# Mutating a minibinder against a bacterial DUF4265 protein

The target is a bacterial DUF4265 domain-containing protein, or possibly one domain of it, and its partner is a 77-residue minibinder. However plausible they seem, all structures and binding effects described here are computed, not measured.

Target sequence: MNKMKKDKHIKVLFHLEQDEDGYPPFSIEGLWCKKASNDTYIVDNVPFYTYGISLGDEICVTEEDGEYHFQSIVNPSGNSTLRVHFNDKRMQMVRDKLLDMGCKVEISNLPSFVSINVPQEVSLKVVEDVLTNMQKECDSLAYEHGVVRQNIS

Starting binder sequence: EHYLVEPGGHLFEPVDEDLTEEEVARWFARRFRLNLEVFRELREAKGAEEMSPEEFEEFMREYRREVRRRRRERARQ

Folding the sequences together gives this model.
Amino acid sequence: MNKMKKDKHIKVLFHLEQDEDGYPPFSIEGLWCKKASNDTYIVDNVPFYTYGISLGDEICVTEEDGEYHFQSIVNPSGNSTLRVHFNDKRMQMVRDKLLDMGCKVEISNLPSFVSINVPQEVSLKVVEDVLTNMQKECDSLAYEHGVVRQNIS
Amino acid sequence: EHYLVEPGGHLFEPVDEDLTEEEVARWFARRFRLNLEVFRELREAKGAEEMSPEEFEEFMREYRREVRRRRRERARQ
């Protein structure tokens, strides 16, 4: 399934560090990035596995044989990333709540695994509270932080 | 009407045999719970003070180091 893409989109490869248990079960995550200026790109996906990167980050890449590889962040966005695994029908309620709050939710090809973009204008603490409260009701919900770009106060 | 979005790309190189959905769920739950536990402990140790952007970057680096350390400890058990 292809999403509509502009002429300036490329897929940038992010190498994943796997632990002794084999997580993540992949060595590479490709993220769609759109051309910005002066050989920089803007991350246009919400990462599922990569840490320290969020939607809207301006990055530099290296090109080798038609492949684009992440090099460094030029200008970090104000967006934070969360990931949720919740194999339960109430995941739909969680997703709908987060969308209503102004978050973006991306759905993976793995069941019950989503990535969440928390824009700077949406309180990360309030989003965390939604997830923590559901986790208390149903302990099968698990979530983590991919990157935090908000002050905690 | 949610879009189905390809998850960041599919240049995945599997490292294990086929896993059942329950095995995958248990594995994610164990990993995410550890990560969240470390994050909360380090965040609480920081107190209620606002962090500058540079302090956030340092906090995230410390968080990642501690997660890696605890995973290595658990793998040896």

The site includes an acidic target loop bearing Asp19 and Asp21, a strand edge around Gly30, an aromatic surface containing Tyr23, His85 and Phe113, and a C-terminal stretch with Val148 and Ile152. The binder meets it with short strands, two helices and their connecting loops.

## Arg43Lys

Does the Arg43Lys mutant bind the target more tightly or more loosely than the starting design?

Prediction: Neither; it binds about as well. Arg43, in the binder's first helix, forms a salt bridge with target Glu128 and rests against Ile152. Lysine loses the bridge but still touches Ile152 and hydrogen-bonds to its backbone. Another long, positive side chain seems an adequate substitute. The starting design is retained.

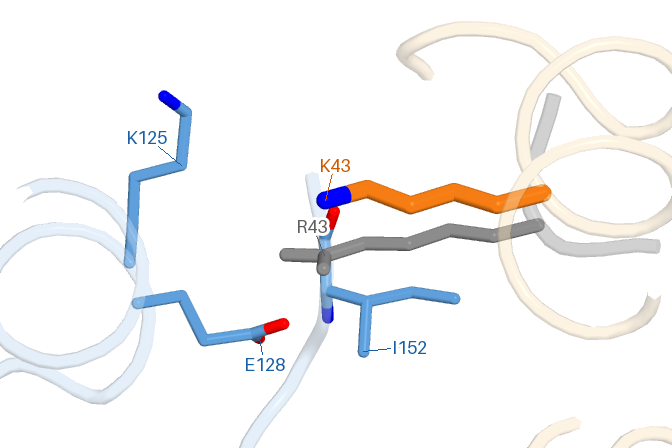
Arg43Lys is shown with the old side chain in gray, the new one in orange, and target Lys125, Glu128 and Ile152 in blue. In every panel, a dashed line is a polar contact in that particular model; the text counts only contacts that most of the models share.

## Pro7Phe

How should Pro7Phe be ranked against the starting design in binding the target?

Prediction: Level with it. The binder's loop proline touches target Phe48, whereas phenylalanine finds no steady partner. The binder shifts, and its Glu13 gains hydrogen bonds to target Ser27, which may offset the loss. Proline stays.

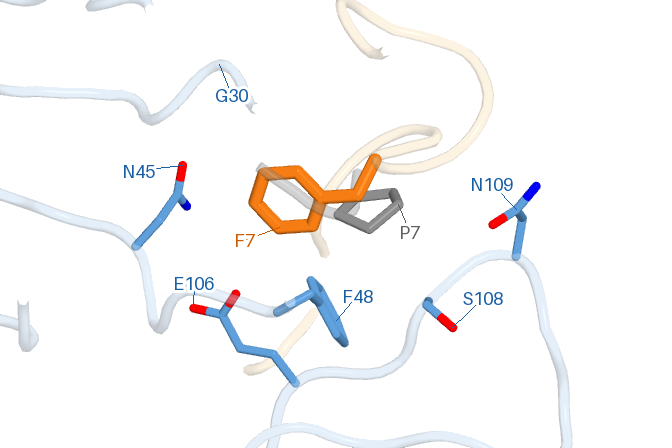
Pro7Phe is shown with target residues including Asn45, Phe48 and Asn109.

## Glu6Ser

Is the Glu6Ser mutant a weaker or stronger partner for the target than the starting design?

Prediction: Stronger, it appears. Glu6, in the binder's first strand, only grazes target Lys11, Trp32 and Asn45, and serine brushes just as lightly against Ile107, Ser108 and Asn109. The gains are in its neighbours: binder Leu4 meets target Phe26, the backbone of binder Val5 bonds to target Asn109, and binder Pro7 trades target Phe48 for Ile107. A small, neutral residue may let this strand settle better. This mutant becomes the best design so far.

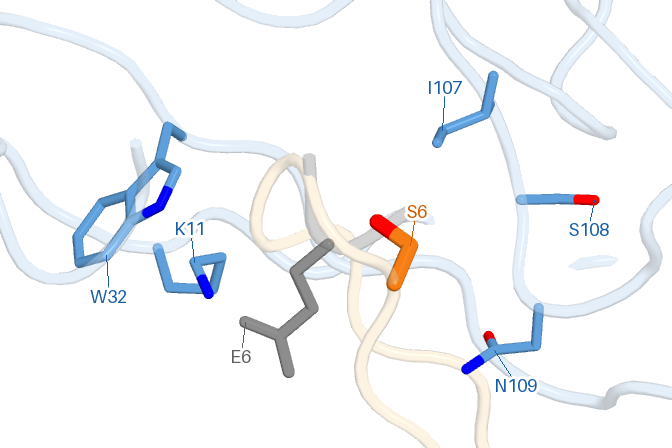
Glu6Ser is shown with target Lys11, Trp32, Ile107, Ser108 and Asn109.

## Leu11Ile

Does Leu11Ile bind more tightly or more loosely than the best design so far?

Prediction: Neither; binding is about the same. Leu11, in the binder's second strand, touches target Lys11 and pairs its backbone with Gly30. Isoleucine does both and also leans on Gly30, while binder Val5 loses its bond to target Asn109. The branched side chain suits a strand but brings no clear advantage, so leucine remains.

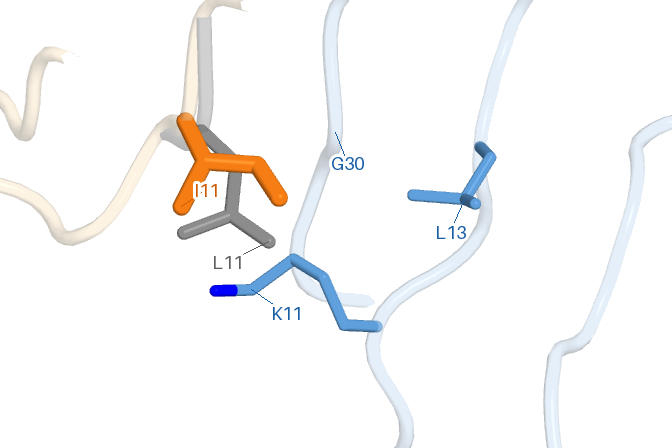
Leu11Ile is shown with target Lys11, Leu13 and Gly30.

## Arg43Val

Where does Arg43Val rank against the best design so far?

Prediction: Below it. In this design, the first-helix arginine forms a salt bridge with target Glu128 and a hydrogen bond to the backbone of Ser153. Valine offers only nonpolar contact with target Ile152. Since lysine is tolerated, the likely cost is lost reach, lost positive charge or both. The mutation is dropped.

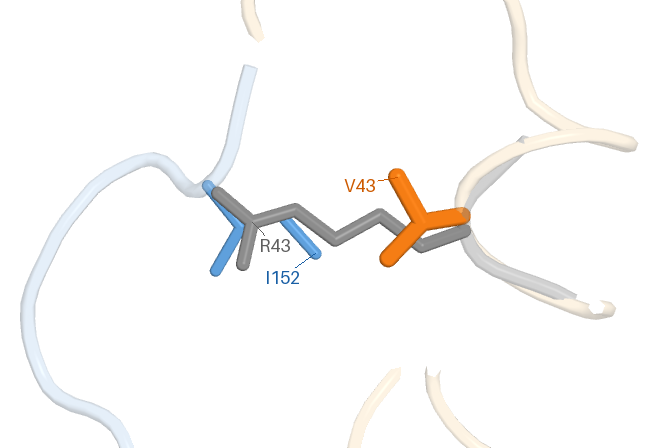
Arg43Val is shown with target Ile152, with the old binder laid onto the new pose.

## Trp27Tyr

Does Trp27Tyr make the best design so far a weaker or stronger partner?

Prediction: Weaker, it appears. Trp27, in the binder's first helix, spreads across target Asp21, Gly22, Tyr23 and Pro25. Tyrosine reaches only Tyr23, and elsewhere binder Glu50 loses a hydrogen bond to target Asn151. Covering this loop seems to take the broad face of tryptophan, which is kept.

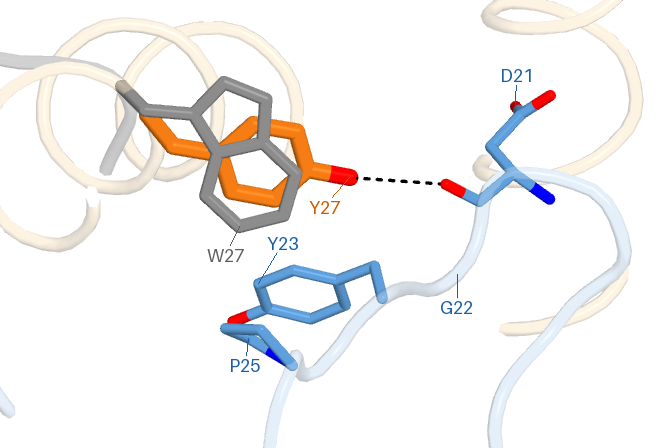
Trp27Tyr is shown with target Asp21, Gly22, Tyr23 and Pro25.

## Met60Leu

Does Met60Leu tighten or loosen binding relative to the best design so far?

Prediction: Neither. Met60, in the binder's second helix, only skims target His145, and leucine makes no lasting contact. The salt bridge from binder Arg43 to target Glu128 also disappears, again suggesting that this particular pairing is dispensable. Methionine stays.

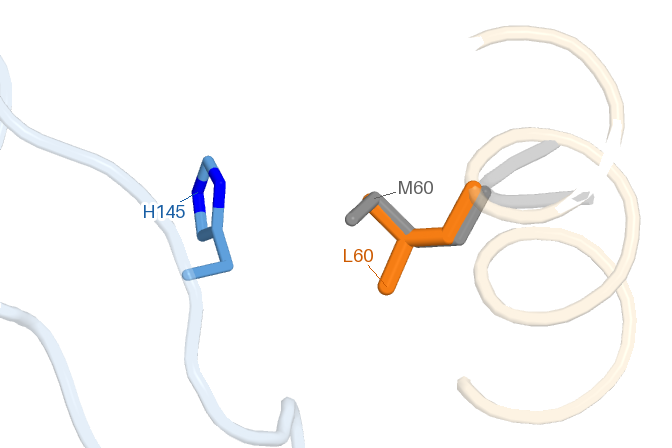
Met60Leu is shown with target His145.

## Phe56Ile

How should Phe56Ile be ranked against the best design so far?

Prediction: Far above it. Phe56, in the binder's second helix, lies against target His145, Val148 and Ile152. Isoleucine keeps Val148 and exchanges the others for Gln150 and Asn151. Target Ile152 now meets binder Phe59 and forms a backbone hydrogen bond with binder Arg43, while binder Met60 reaches target Val147.

The smaller hydrophobic side chain may let the target's C-terminal stretch fit more closely against both helices. That apparently outweighs the hydrogen bonds lost by binder Val5, Gly8 and His10. Phe56Ile is carried forward with Glu6Ser.

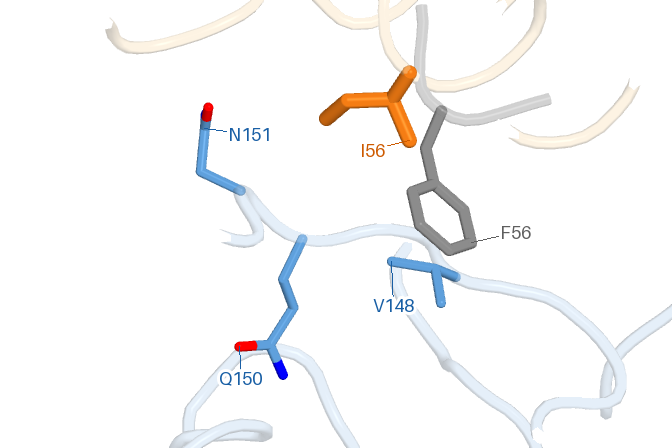
Phe56Ile is shown with target Val148, Gln150 and Asn151, with the old binder laid onto the new pose.

## Glu50Thr

Is Glu50Thr a weaker or stronger partner than the best design so far?

Prediction: Apparently neither. Glu50, in the loop between the binder's helices, rests against target Asn151, which threonine scarcely reaches. Neither that contact nor the negative charge seems to matter much. The mutation is not adopted.

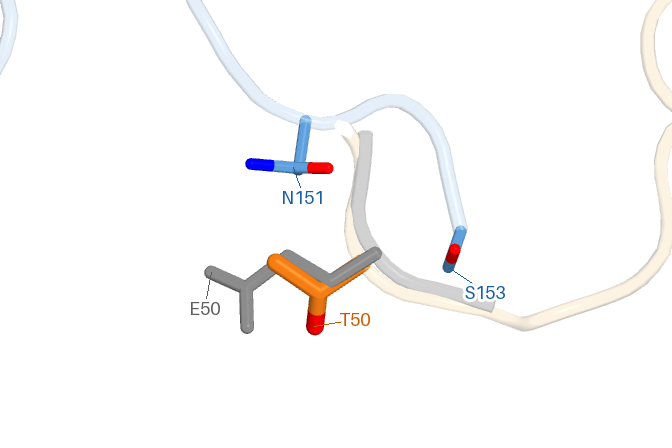
Glu50Thr is shown with target Asn151 and Ser153.

## Arg43Asp

Does Arg43Asp bind more tightly or more loosely than the best design so far?

Prediction: Far more loosely, unfortunately. Arginine links the first helix to target Glu128 and Ile152, but aspartate holds on to nothing. The binder shifts, and its Phe32 loses target Arg83, Tyr143 and Glu144, although binder Val5, Gly8 and His10 regain hydrogen bonds. Repulsion from target Glu128 would fit the trend at this position: positive lysine is tolerated, neutral valine is worse and negative aspartate is much worse. Arginine is retained.

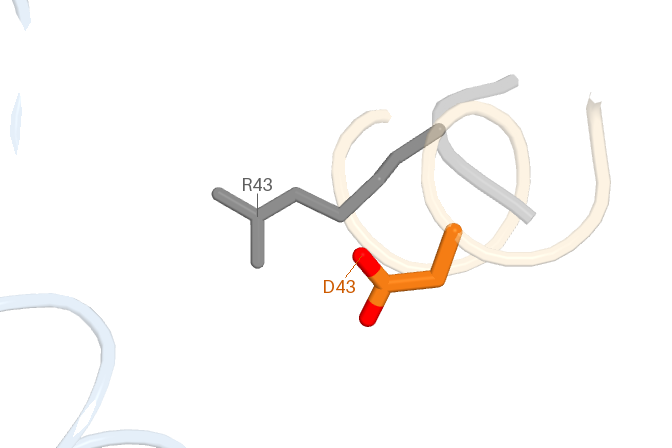
Arg43Asp is shown with the old binder laid onto the new pose and no target residue close enough to draw.

## Phe28Val

Where does Phe28Val rank against the best design so far?

Prediction: Above it. Phe28, in the binder's first helix, contacts target Tyr23, His85, Leu110 and Phe113. Valine keeps only Tyr23 and Phe113, and binder Arg40 loses a hydrogen bond to target Tyr143. However, binder Ser6 now meets target Ser108, the binder's Gly8 backbone bonds to target Asn45, and binder His10 bonds to the backbone of target Val46. Less bulk on the helix may allow the strands to seat better. Phe28Val joins the best design so far.

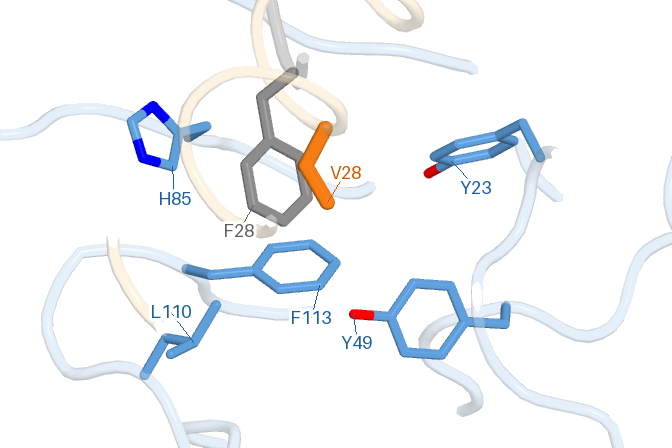
Phe28Val is shown with target Tyr23, Tyr49, His85, Leu110 and Phe113.

## Gly9Asn

Is Gly9Asn a weaker or stronger partner than the best design so far?

Prediction: Weaker, it appears. The backbone of Gly9, in the binder's second strand, hydrogen-bonds to target Lys11. Asparagine has no stable contact, and binder Leu4, Ser6 and Gly8 lose their links to target Phe26, Ser108 and Asn45, respectively. Glycine's small size or backbone freedom probably helps position this segment, and it stays.

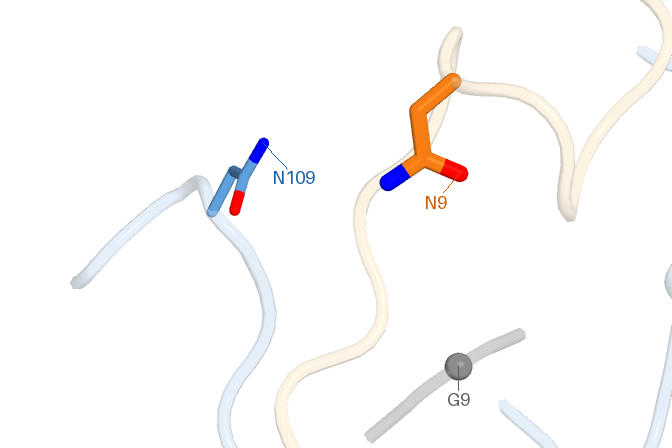
Gly9Asn is shown with target Asn109, with the old binder laid onto the new pose.

## Phe39Tyr

Does Phe39Tyr bind more tightly or more loosely than the best design so far?

Prediction: More loosely. Phe39, in the binder's first helix, nestles against target His145, Val148 and Ile152, while tyrosine retains only His145. Among other rearrangements, binder Val28 gains contact with target His85 and binder Asn35 loses its hydrogen bond to target Tyr51. The added hydroxyl may be poorly accommodated on this largely nonpolar patch. Phenylalanine is kept.

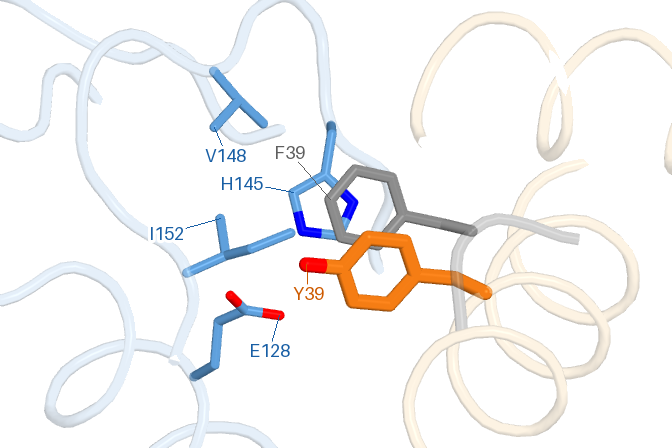
Phe39Tyr is shown with target Glu128, His145, Val148 and Ile152.

## Phe12Glu

How should Phe12Glu be ranked against the best design so far?

Prediction: Below it. Phe12, in the binder's second strand, sits among target Phe26, Glu29, Phe48, Tyr49 and Asn109. Glutamate keeps none of these contacts, plausibly because a negative charge suits neither the aromatic rings nor Glu29. The pose changes, giving binder Glu21 new partners but costing contacts at binder Ser6, Gly8 and Gly9. The mutation is discarded.

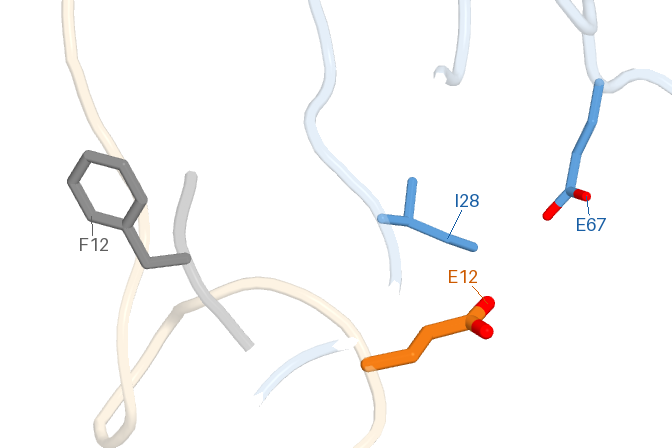
Phe12Glu is shown with target Ile28 and Glu67, with the old binder laid onto the new pose.

## Arg72Val

Does Arg72Val make the best design so far a weaker or stronger partner?

Prediction: Apparently neither. Arg72, late in the binder's second helix, touches target Glu20 without forming a salt bridge. Valine preserves the contact, suggesting that charge contributes little here. The design is unchanged.

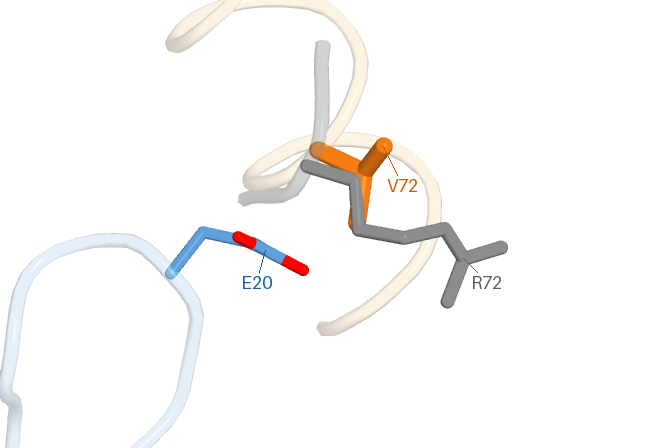
Arg72Val is shown with target Glu20.

## Ala25Glu

Does Ala25Glu bind more tightly or more loosely than the best design so far?

Prediction: Neither; it binds about as well. Ala25, in the binder's first helix, touches target His85. Glutamate hydrogen-bonds to that histidine and reaches target Leu110. Binder Leu19 and Val28 also gain contacts, while binder Val24 loses target Pro25. That loss and the cost of stripping water from a charged group may cancel the gains. Alanine stays.

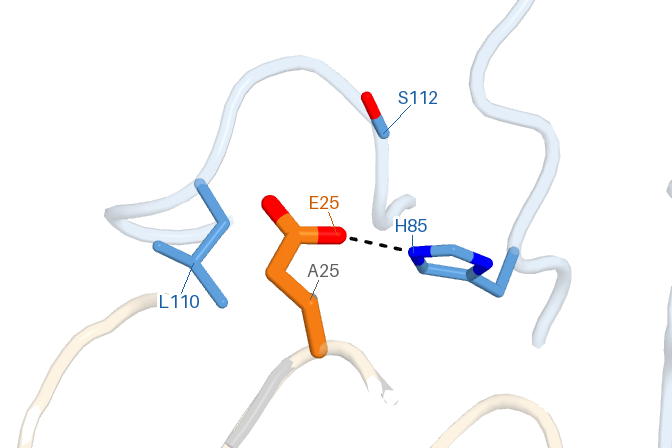
Ala25Glu is shown with target His85, Leu110 and Ser112.

## Leu11Val

Where does Leu11Val rank against the best design so far?

Prediction: Level with it. Valine gives up leucine's packing against target Lys11 and Gly30, and binder Glu13 loses a hydrogen bond to target Ser27. The second strand's backbone pairing with Gly30 survives, as it does with isoleucine, so the backbone seems to be this position's main contribution. Leucine remains.

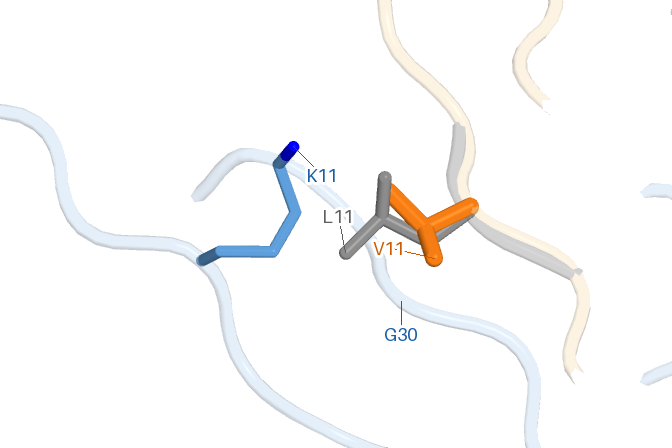
Leu11Val is shown with target Lys11 and Gly30.

## Glu6Ser, Phe28Val and Phe56Ile together

The best design overall carries these three mutations and is predicted to bind far better than the start, with a confidently modelled interface.

Final binder sequence: EHYLVSPGGHLFEPVDEDLTEEEVARWVARRFRLNLEVFRELREAKGAEEMSPEEIEEFMREYRREVRRRRRERARQ

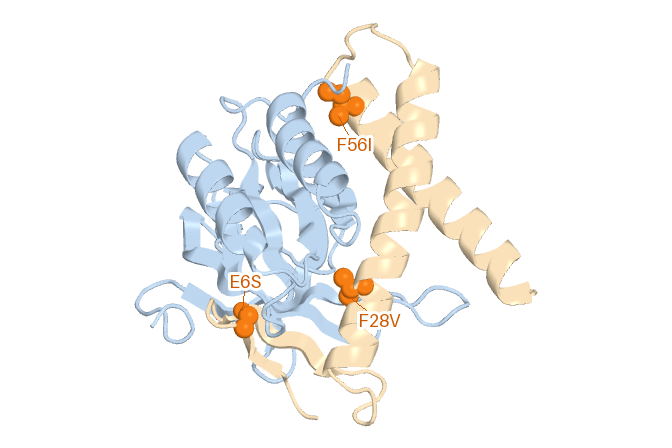
The final complex is shown with the target in pale blue, the binder in pale orange, and the side chains that differ from the start as orange spheres.

## What this target wants from a binder

Along the target's strand edge, the predictions favor backbone pairing through binder residues 11 and 13, with leucine, isoleucine or valine all acceptable at 11. Nearby in the binder, they prefer serine to glutamate at 6, glycine to asparagine at 9, and phenylalanine to glutamate at 12.

In the binder's first helix, they favor a broad tryptophan at 27, a ring without a hydroxyl at 39, and a long, positive side chain at 43. Binder Arg31, Phe32 and Asn35 supply salt bridges, extensive packing and hydrogen bonds, respectively, though no mutant tests them. Larger is not always better: valine at 28 and especially isoleucine at 56 outrank phenylalanine, perhaps by letting other parts of the binder settle.

The substitutions tried at binder positions 7, 25, 50, 60 and 72 make little predicted difference. The changes to avoid are enlarging Gly9, shrinking Trp27, adding polarity at Phe12 or Phe39, and giving position 43 a short neutral side chain or, above all, an acidic one.